Client: My target is an anti-anti-sigma regulatory factor from Micromonospora, possibly just one domain of it: MTPPPPPRRLALVEVRIDEDDLHQLRETRACLDRLLALRPGRVEVDLSGCRRLDLAALHLLRDVHRRLAEVRAVLAVRAADPEVRRSLRAAGLEPSLPAPADQEGRVR

The starting design is a nanobody: QVQLVESGGGLVQPGGSLRLSCAASGITISINTGGWYRQAPGKQRELVARSTPGGSTEYADSVKGRFTISRDNDKSTVYLQMNSLKPEDTAVYYCNIELPFPGSSLQVDSWGQGTQVTVSS

The predicted pose of the binder on its target:
Amino acid sequence: MTPPPPPRRLALVEVRIDEDDLHQLRETRACLDRLLALRPGRVEVDLSGCRRLDLAALHLLRDVHRRLAEVRAVLAVRAADPEVRRSLRAAGLEPSLPAPADQEGRVR
Amino acid sequence: QVQLVESGGGLVQPGGSLRLSCAASGITISINTGGWYRQAPGKQRELVARSTPGGSTEYADSVKGRFTISRDNDKSTVYLQMNSLKPEDTAVYYCNIELPFPGSSLQVDSWGQGTQVTVSS
């Protein structure tokens, strides 16, 4: 009797984008294009290192969101700065909140 | 589609051994840094072992001499052999593959969902 196969798992890909990366948007877009070509099931973009997003950065994120949705994959965006979070909401990209932390740190 | 699947966890007595496997699909691991991290309840995730394509390995001090990372590029699989297990090794173990993109400064990681290791009498 063979055991049942383990449940399928979609890979989580995390991408950290900081303000230096946003100042080099051509290179950042090229990297994201190559990442999407790998067909990930879920991409989490961490914007915790950003204090603002200009319109070009928001357009890039919306494009990534659309392209992932077309193949039934998920984009999730994390951000802590209030202005970044407001910009994301205005663009239809509801940001995740940081998980509550206790004295011993974080749980995933 | 990119997928990392961990297996090989379980319940084991102190002094025992387990071998964790991380099967990668959609990624060519022969060109990627791969590793294992663990997270115990209430603690931050920590590096356990890392292996580069060039053959360098890194281990947390707490596991040196007991754990060995290896890879099989033909099977796109990264392994962690865990010997002389202790109760403090109890955690969820996560596979991680770093995805270097030449010409990019972006940090891109691929993570599995984790496999539980419990070391108890």
């Amino acid at each position: 009797m063979t055991p049942p196969p383990p449940p399928r798992r979609l890979a989580l890909v995390e991408v950290r984008i900081d303000e230096d990366d946003l100042h080099q948007l051509r290179e950042t877009r090229a990297c994201l294009d190559r990442l999407l070509a790998l067909r990930p099931g879920r991409v989490e973009v961490d914007l915790s290192g950003c204090r603002r997003l200009d319109l070009a950065a928001l357009h890039l994120l919306r494009d990534v969101h659309r392209r992932l949705a077309e193949v039934r994959a998920v984009l999730a965006v994390r951000a802590a700065d209030p202005e970044v979070r407001r910009s994301l909401r205005a663009a239809g990209l509801e940001p995740s909140l940081p998980a509550p932390a206790d004295q011993e740190g974080r749980v995933r | 589609q990119v997928q990392l699947v961990e297996s090989g966890g379980g319940l084991v007595q102190p002094g025992g051994s387990l071998r964790l496997s991380c099967a990668a699909s959609g990624i060519t691991i022969s060109i990627n840094t791969g590793g294992w991290y663990r997270q115990a309840p209430g603690k931050q995730r920590e590096l356990v072992a890392r292996s580069t394509p060039g053959g360098s390995t890194e281990y947390a001090d707490s596991v040196k001499g007991r754990f060995t990372i290896s890879r099989d590029n033909d099977k796109s699989t990264v392994y962690l052999q865990m010997n002389s297990l202790k109760p403090e090794d109890t955690a969820v173990y996560y596979c991680n593959i770093e995805l270097p993109f030449p010409g990019s400064s972006l940090q891109v990681d691929s993570w599995g969902q984790g496999t539980q290791v419990t070391v108890s009498s």

How does it sit?

Consultant: The structures and binding effects I describe all come from computation, with no measurement behind them. Numbering is sequential along each chain, with no antibody scheme.

The nanobody lies along a target strand, where its Gln107, Asp109 and Trp111 form backbone hydrogen bonds with Arg16, Glu14 and Leu12. In CDR3, Phe101, Leu106 and Val108 cover a patch that includes the target's strand residue Val15 and helical residues Cys31 and Leu35. Near the nanobody's N-terminus, Val2 bonds to the backbone of target Ala11 and rests against Leu38.

Client: The first trial is Phe101Leu, in CDR3. The phenyl ring lies against the target's Cys31, Arg34 and Leu35. What happens with leucine?

Consultant: Predicted binding is reduced. Leucine keeps Cys31 but loses Arg34 and Leu35, and the binder's Trp111 loses its hydrogen bond to Glu14. The smaller side chain probably covers too little of the helix and offers nothing in exchange. The starting design remains the incumbent, meaning the best so far, on which each trial is built.

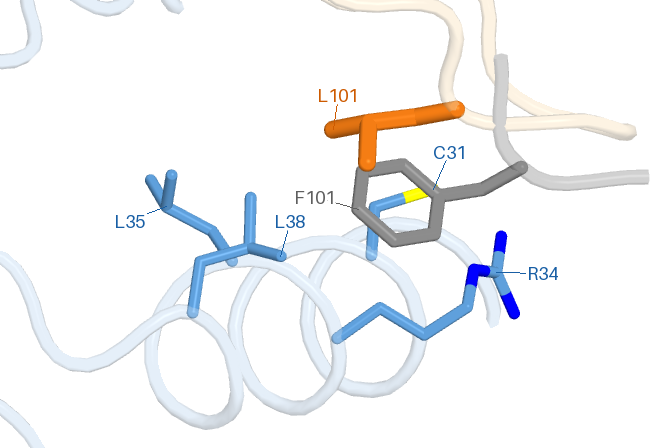
Phe101Leu near target Cys31, Arg34, Leu35 and Leu38, with the old side chain gray, the new one orange and target residues blue. In every panel, a dashed line is a polar contact in that particular model; some don't hold up in repeat predictions, and the text doesn't count them.

Client: What about Leu106Arg? That leucine touches the target's Asp21, Thr28 and Cys31.

Consultant: This is predicted to destabilize the complex severely, and the leucine stays. No reliable binding pose emerges, so I cannot describe new contacts. Asp21 might look like a partner for arginine, but the likely problem is forcing a long, charged group into a spot suited to hydrocarbon.

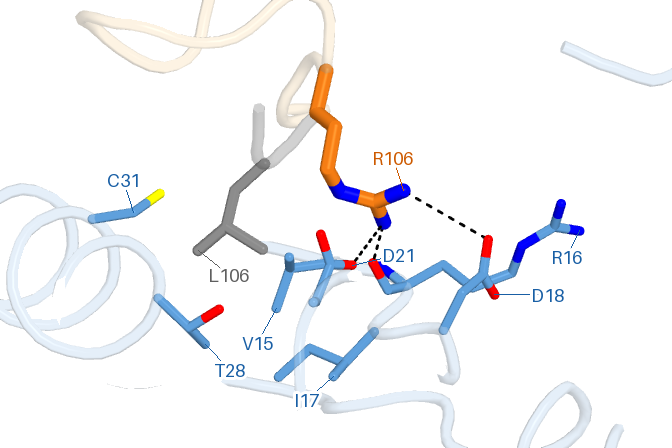
Leu106Arg with the surrounding target residues, including Val15, Ile17, Asp21, Thr28 and Cys31.

Client: And Thr28Ile, at the binder's own Thr28 in CDR1? It has no lasting contact with the target.

Consultant: Predicted binding is essentially unchanged, so the incumbent stands. Isoleucine finds no steady partner either, and extra hydrophobic surface presumably earns nothing without something to cover.

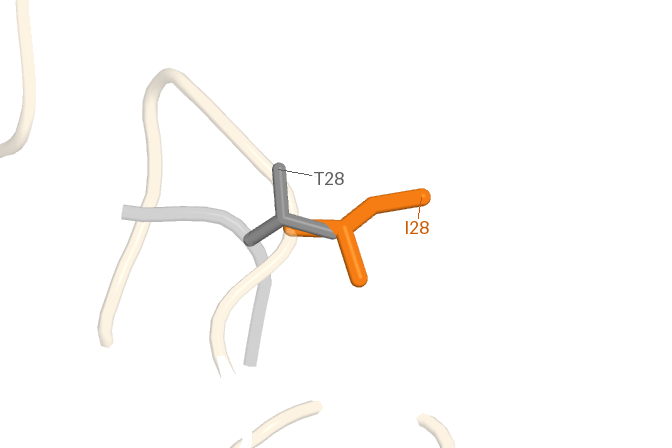
Thr28Ile on the binder, with no target residue near enough to draw.

Client: Suppose Phe101Trp and Leu106Asp go in together, replacing the ring on Cys31, Arg34 and Leu35 and the leucine beside Asp21, Thr28 and Cys31.

Consultant: The pair is predicted to bind far worse and is dropped. The complex has no dependable pose. Aspartate would put a negative charge near Asp21 and remove nonpolar contact, while tryptophan might crowd the helix. Either could be responsible.

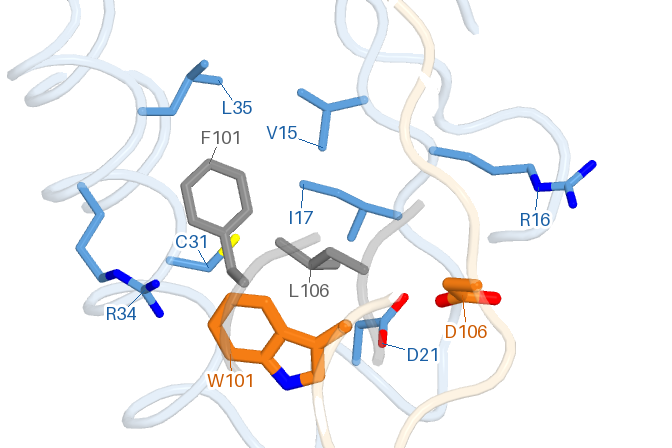
Phe101Trp and Leu106Asp laid onto the earlier design's pose, near target Val15, Asp21, Cys31, Arg34 and Leu35.

Client: How does Gly103Ala fare? This CDR3 glycine only grazes the target's Glu27.

Consultant: It is expected to enhance affinity, and it becomes the incumbent. Alanine still just brushes Glu27. Elsewhere, the binder's Gln3 reaches Leu10, its Gln113 reaches Arg8, and its Asp109 no longer sits close to the like-charged Glu14. Local contacts do not explain the gain, though alanine may restrict the loop's flexibility.

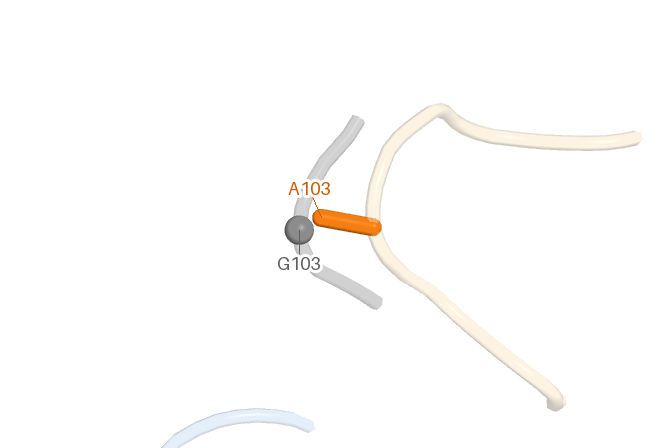
Gly103Ala on the binder, with no target residue within drawing range.

Client: Next comes Gln107Lys with Val108Ile. In the incumbent, Gln107 bonds to the backbone of target Arg16 and leans against that residue, while Val108 touches Val15.

Consultant: That variant underperforms in silico by a wide margin, so neither mutation is kept. Lysine holds the backbone bond but loses the other contact with Arg16. Isoleucine touches Val15 and Leu35, yet the binder's Gln1 lets go of Leu10 and Arg39, and Val2 loses its packing against Ala11. Extra bulk could be shifting the binder, but this trial cannot separate the mutations.

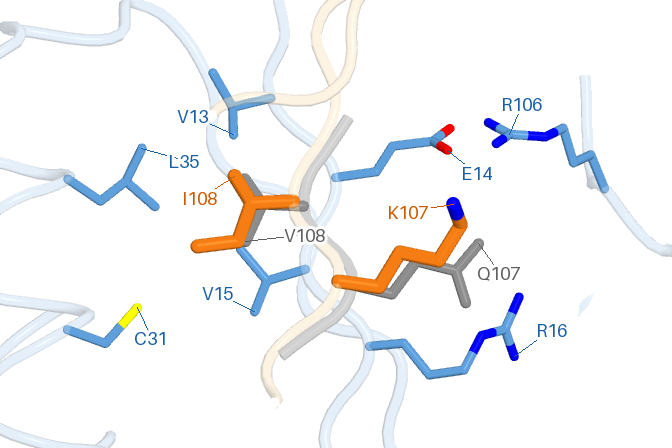
Gln107Lys and Val108Ile among target residues including Glu14, Val15, Arg16 and Leu35.

Client: What does Gln107Lys do alone, replacing that same glutamine against Arg16?

Consultant: It is predicted to bind worse, though less drastically than the pair, which suggests isoleucine added to the harm. Again only the backbone bond to Arg16 survives at this position. Among other shifts, the binder's Pro102 loses its backbone bond to Arg34, and Asp109 is back near Glu14. Lysine beside arginine may be unfavorable, at least in this version of the loop. The incumbent keeps glutamine.

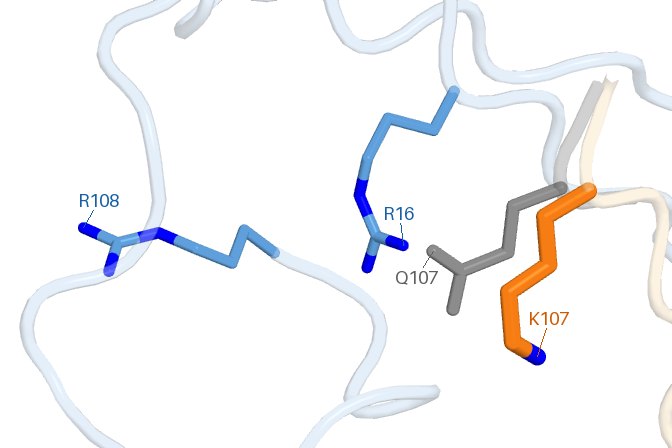
Gln107Lys with target Arg16 and Arg108.

Client: Phe101Tyr adds a hydroxyl to the ring that contacts Cys31, Arg34 and Leu35. What is the effect?

Consultant: It is expected to reduce affinity, so phenylalanine stays. Tyrosine retains Cys31 and Arg34 but loses Leu35, and the bond from the binder's Pro102 to Arg34 disappears. Accommodating the hydroxyl may pull the ring away from the nonpolar Leu35.

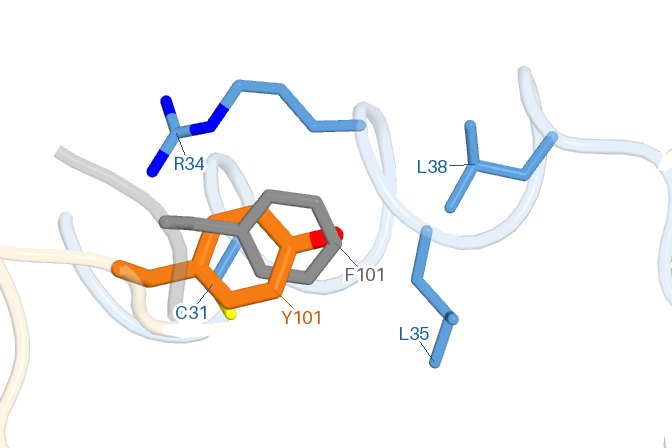
Phe101Tyr beside target Cys31, Arg34, Leu35 and Leu38.

Client: What of Ser110Val? That CDR3 serine skims the target's Ala11, Leu12 and Val13.

Consultant: Predicted binding is improved, and the new incumbent carries Val110 along with Ala103. Valine's own contacts remain faint. The binder's Val108 gains Leu35 and its Gln44 reaches target Asp102, while some contacts go, including Trp111's packing against Glu14. Valine favors extended backbone, so it plausibly steadies the stretch that pairs with the target strand, and it suits these nonpolar neighbors.

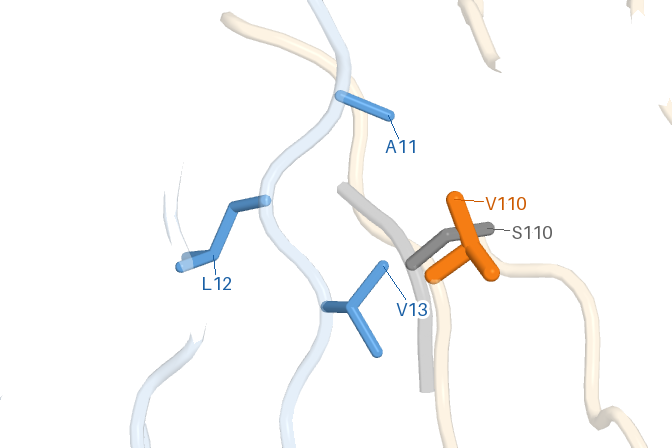
Ser110Val opposite target Ala11, Leu12 and Val13.

Client: Now take Glu58Leu with Leu106Met. Glu58, in CDR2, has no steady partner, while Leu106 by now nestles among the target's Val15, Ile17, Asp21, Thr28 and Cys31.

Consultant: Predicted binding stays about level, and the pair is not adopted. Leu58 only brushes target Glu104. Methionine keeps all of leucine's partners, adds Leu32 and makes a backbone hydrogen bond to Asp21. The pocket appears to accept another flexible nonpolar side chain, although the mutations could mask each other. More contacts need not mean better predicted binding.

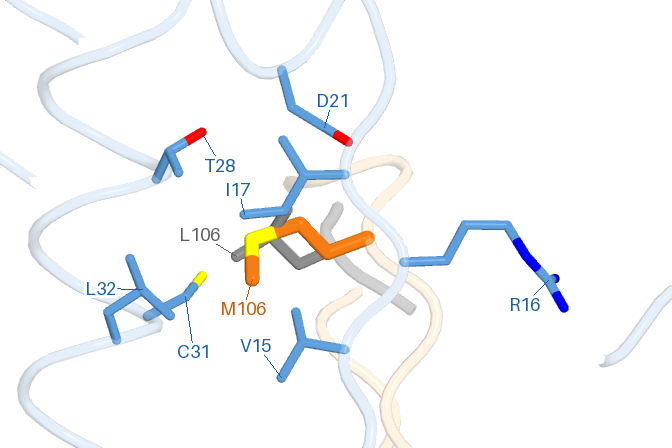
Leu106Met among target residues including Val15, Ile17, Asp21, Thr28, Cys31 and Leu32.

Client: How about Pro100Lys with Gln107Lys? The CDR3 proline has no stable target contact, and the glutamine meets Arg16 through packing and through both backbone and side-chain hydrogen bonds.

Consultant: Together they outperform the incumbent in silico, and both are carried forward. Lys100 has no steady partner, and Lys107 keeps just the backbone bond to Arg16, so the contacts do not account for it. Gln107Lys alone reduced predicted binding earlier, but that was before Val110. Replacing proline may let the loop settle differently, or the background may matter. Neither lysine can take the credit individually.

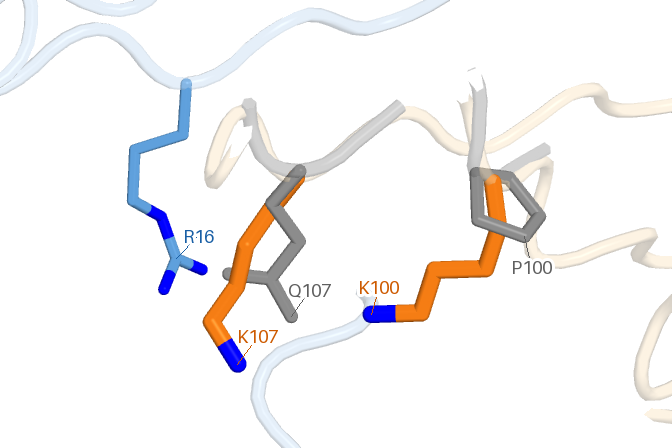
Pro100Lys and Gln107Lys with target Arg16.

Client: Asn96Trp puts a large ring at the base of CDR3, where asparagine makes no regular target contact. Does it matter?

Consultant: It leaves predicted affinity much as it was, and asparagine is retained. Tryptophan does reach the target's Arg106, but that residue lies in a loop near the chain's end and may be too mobile to offer much.

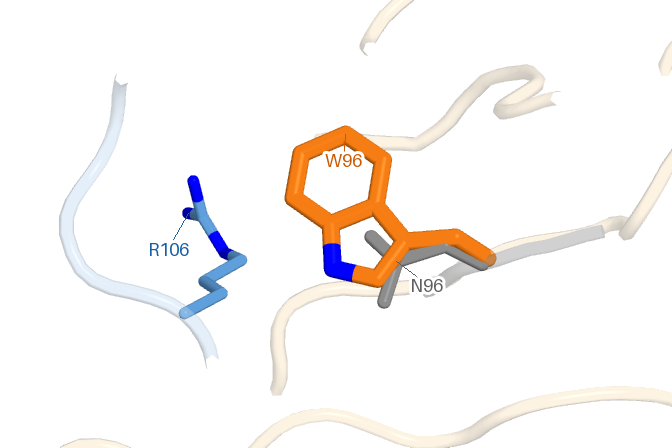
Asn96Trp beside target Arg106.

Client: And Phe101Glu, putting an acid where the ring meets Cys31, Arg34 and Leu35?

Consultant: Predicted binding is about the same, so the incumbent holds. Glutamate gives up the ring's packing and forms a salt bridge with Arg34. Meanwhile the binder's Gln44 engages target Ala101, and Leu106 loses Ile17. The charge pair probably compensates for the lost nonpolar contact, whereas leucine and tyrosine, tried in earlier backgrounds, lost contact without such a replacement.

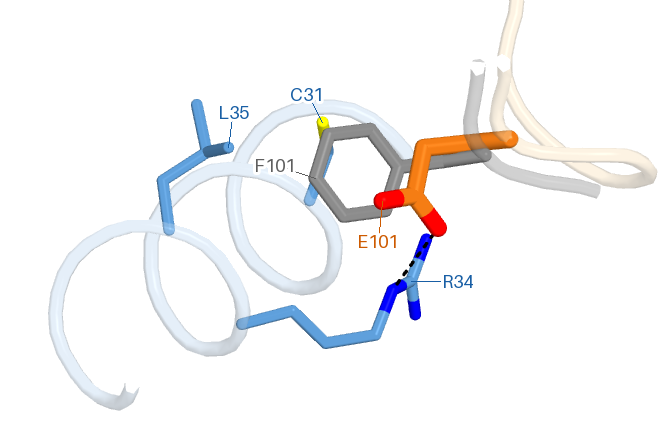
Phe101Glu near target Cys31, Arg34 and Leu35.

Client: What about Gly26Asn in CDR1, where glycine hardly reaches the target's Leu38?

Consultant: There is no clear change in predicted binding, and glycine stays. Asparagine is just as marginal against Leu38. The binder loses the contacts of Gln1 with Leu10 and Ile27 with Leu38, plus Val2's backbone bond to Ala11, which suggests this edge of the interface has some give.

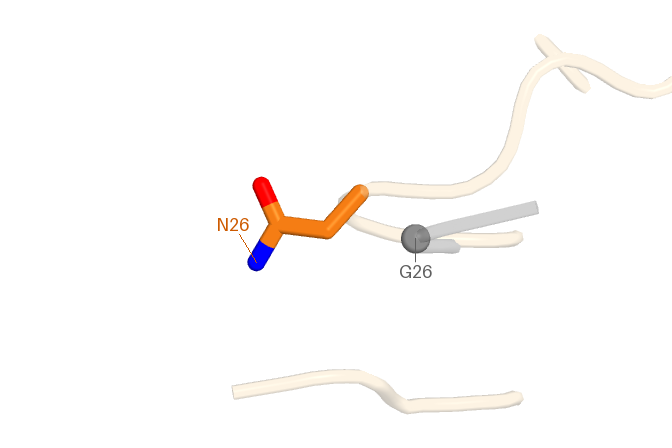
Gly26Asn on the binder, with no target residue close enough to show.

Client: Consider Ser104Ile with Val110Pro. Ser104 rests on the target's Cys31, and Val110 now sits against Val13.

Consultant: These are predicted to destabilize the complex greatly, and both are discarded. No trustworthy pose is found. Proline lacks a backbone NH and could distort the strand between the binder's Asp109 and Trp111, both of which bond to the target. Isoleucine could also crowd Cys31, so the cause is unresolved.

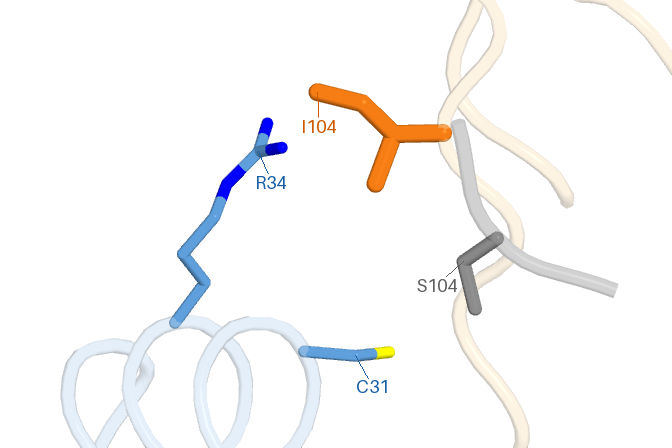
Ser104Ile, with the variant laid onto the earlier design's pose, near target Cys31 and Arg34.

Client: What happens with Pro102Arg? That CDR3 proline now makes only glancing contact with the target's Arg34.

Consultant: Predicted affinity hardly moves, and proline is kept. Arg102 makes a backbone hydrogen bond to Arg34, as proline did in the starting design. That bond needs no particular side chain, and any benefit may be offset by bringing positive charges together.

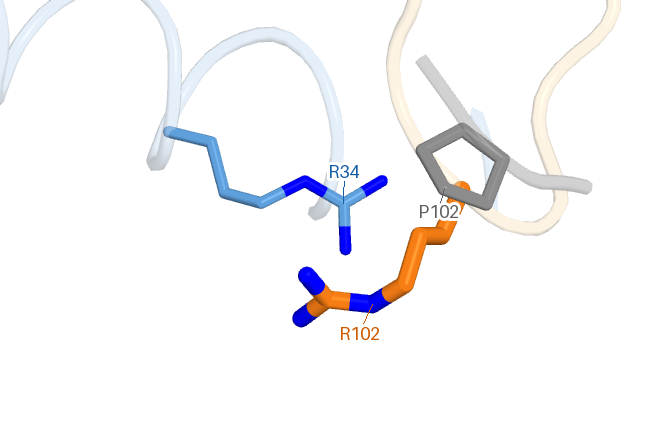
Pro102Arg next to target Arg34.

Client: And Ala103Gly, restoring glycine where alanine brushes the target's Glu27?

Consultant: Predicted binding is effectively unchanged, so alanine remains. Glycine has no steady target contact. Alanine's earlier advantage apparently depends on context, and the mutations adopted since may have made it dispensable.

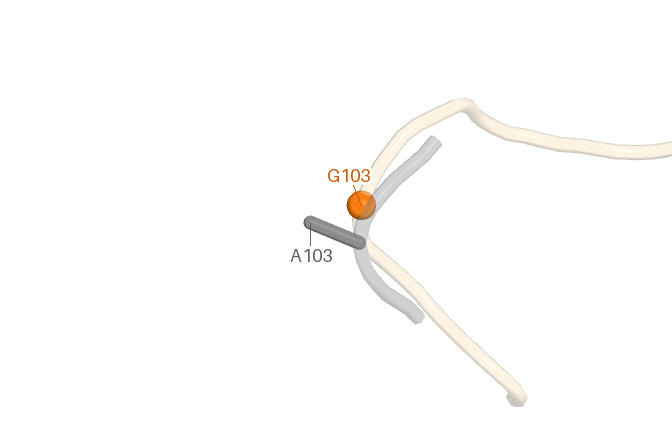
Ala103Gly on the binder, with no target residue near enough to appear.

Client: Which design comes out best overall?

Consultant: The one carrying Pro100Lys, Gly103Ala, Gln107Lys and Ser110Val. It is predicted to bind far better than the start, with a confidently modelled interface. Its sequence is: QVQLVESGGGLVQPGGSLRLSCAASGITISINTGGWYRQAPGKQRELVARSTPGGSTEYADSVKGRFTISRDNDKSTVYLQMNSLKPEDTAVYYCNIELKFPASSLKVDVWGQGTQVTVSS

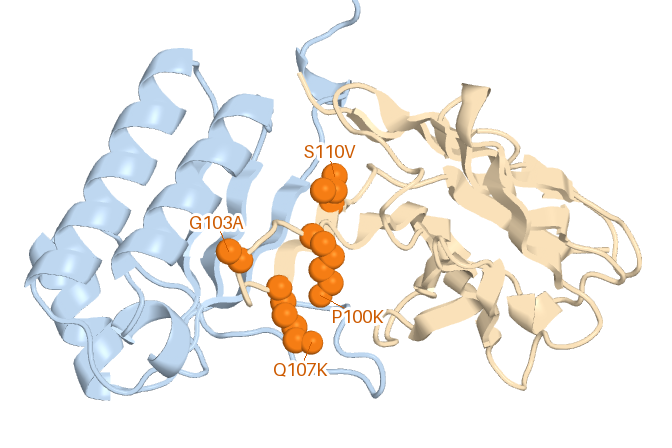
The whole final complex, with the target pale blue, the binder pale orange and side chains that differ from the start as orange spheres.

Client: So what does this target want from a binder?

Consultant: The predictions favor backbone pairing from binder positions 107, 109 and 111 to the target's Arg16, Glu14 and Leu12, with valine at 108 against Val15 and Leu35, and valine at 110 against Val13. Position 106 suits leucine, or perhaps methionine, in the pocket around Val15, Ile17 and Cys31. Position 101 suits phenylalanine across the helix, or glutamate paired with Arg34. The binder's N-terminus and Ile27 complete the interface around Ala11 and Leu38.

The adopted mutations add little direct contact and may work through loop shape, with lysine at 107 favored only in the design that also has Lys100 and Val110.

The predictions argue against arginine at 106 and leucine or tyrosine at 101. Aspartate at 106, tryptophan at 101, isoleucine at 104 or 108 and proline at 110 are also suspect, though each was tried only alongside another mutation. Adding hydrophobic groups at the periphery brings no predicted gain.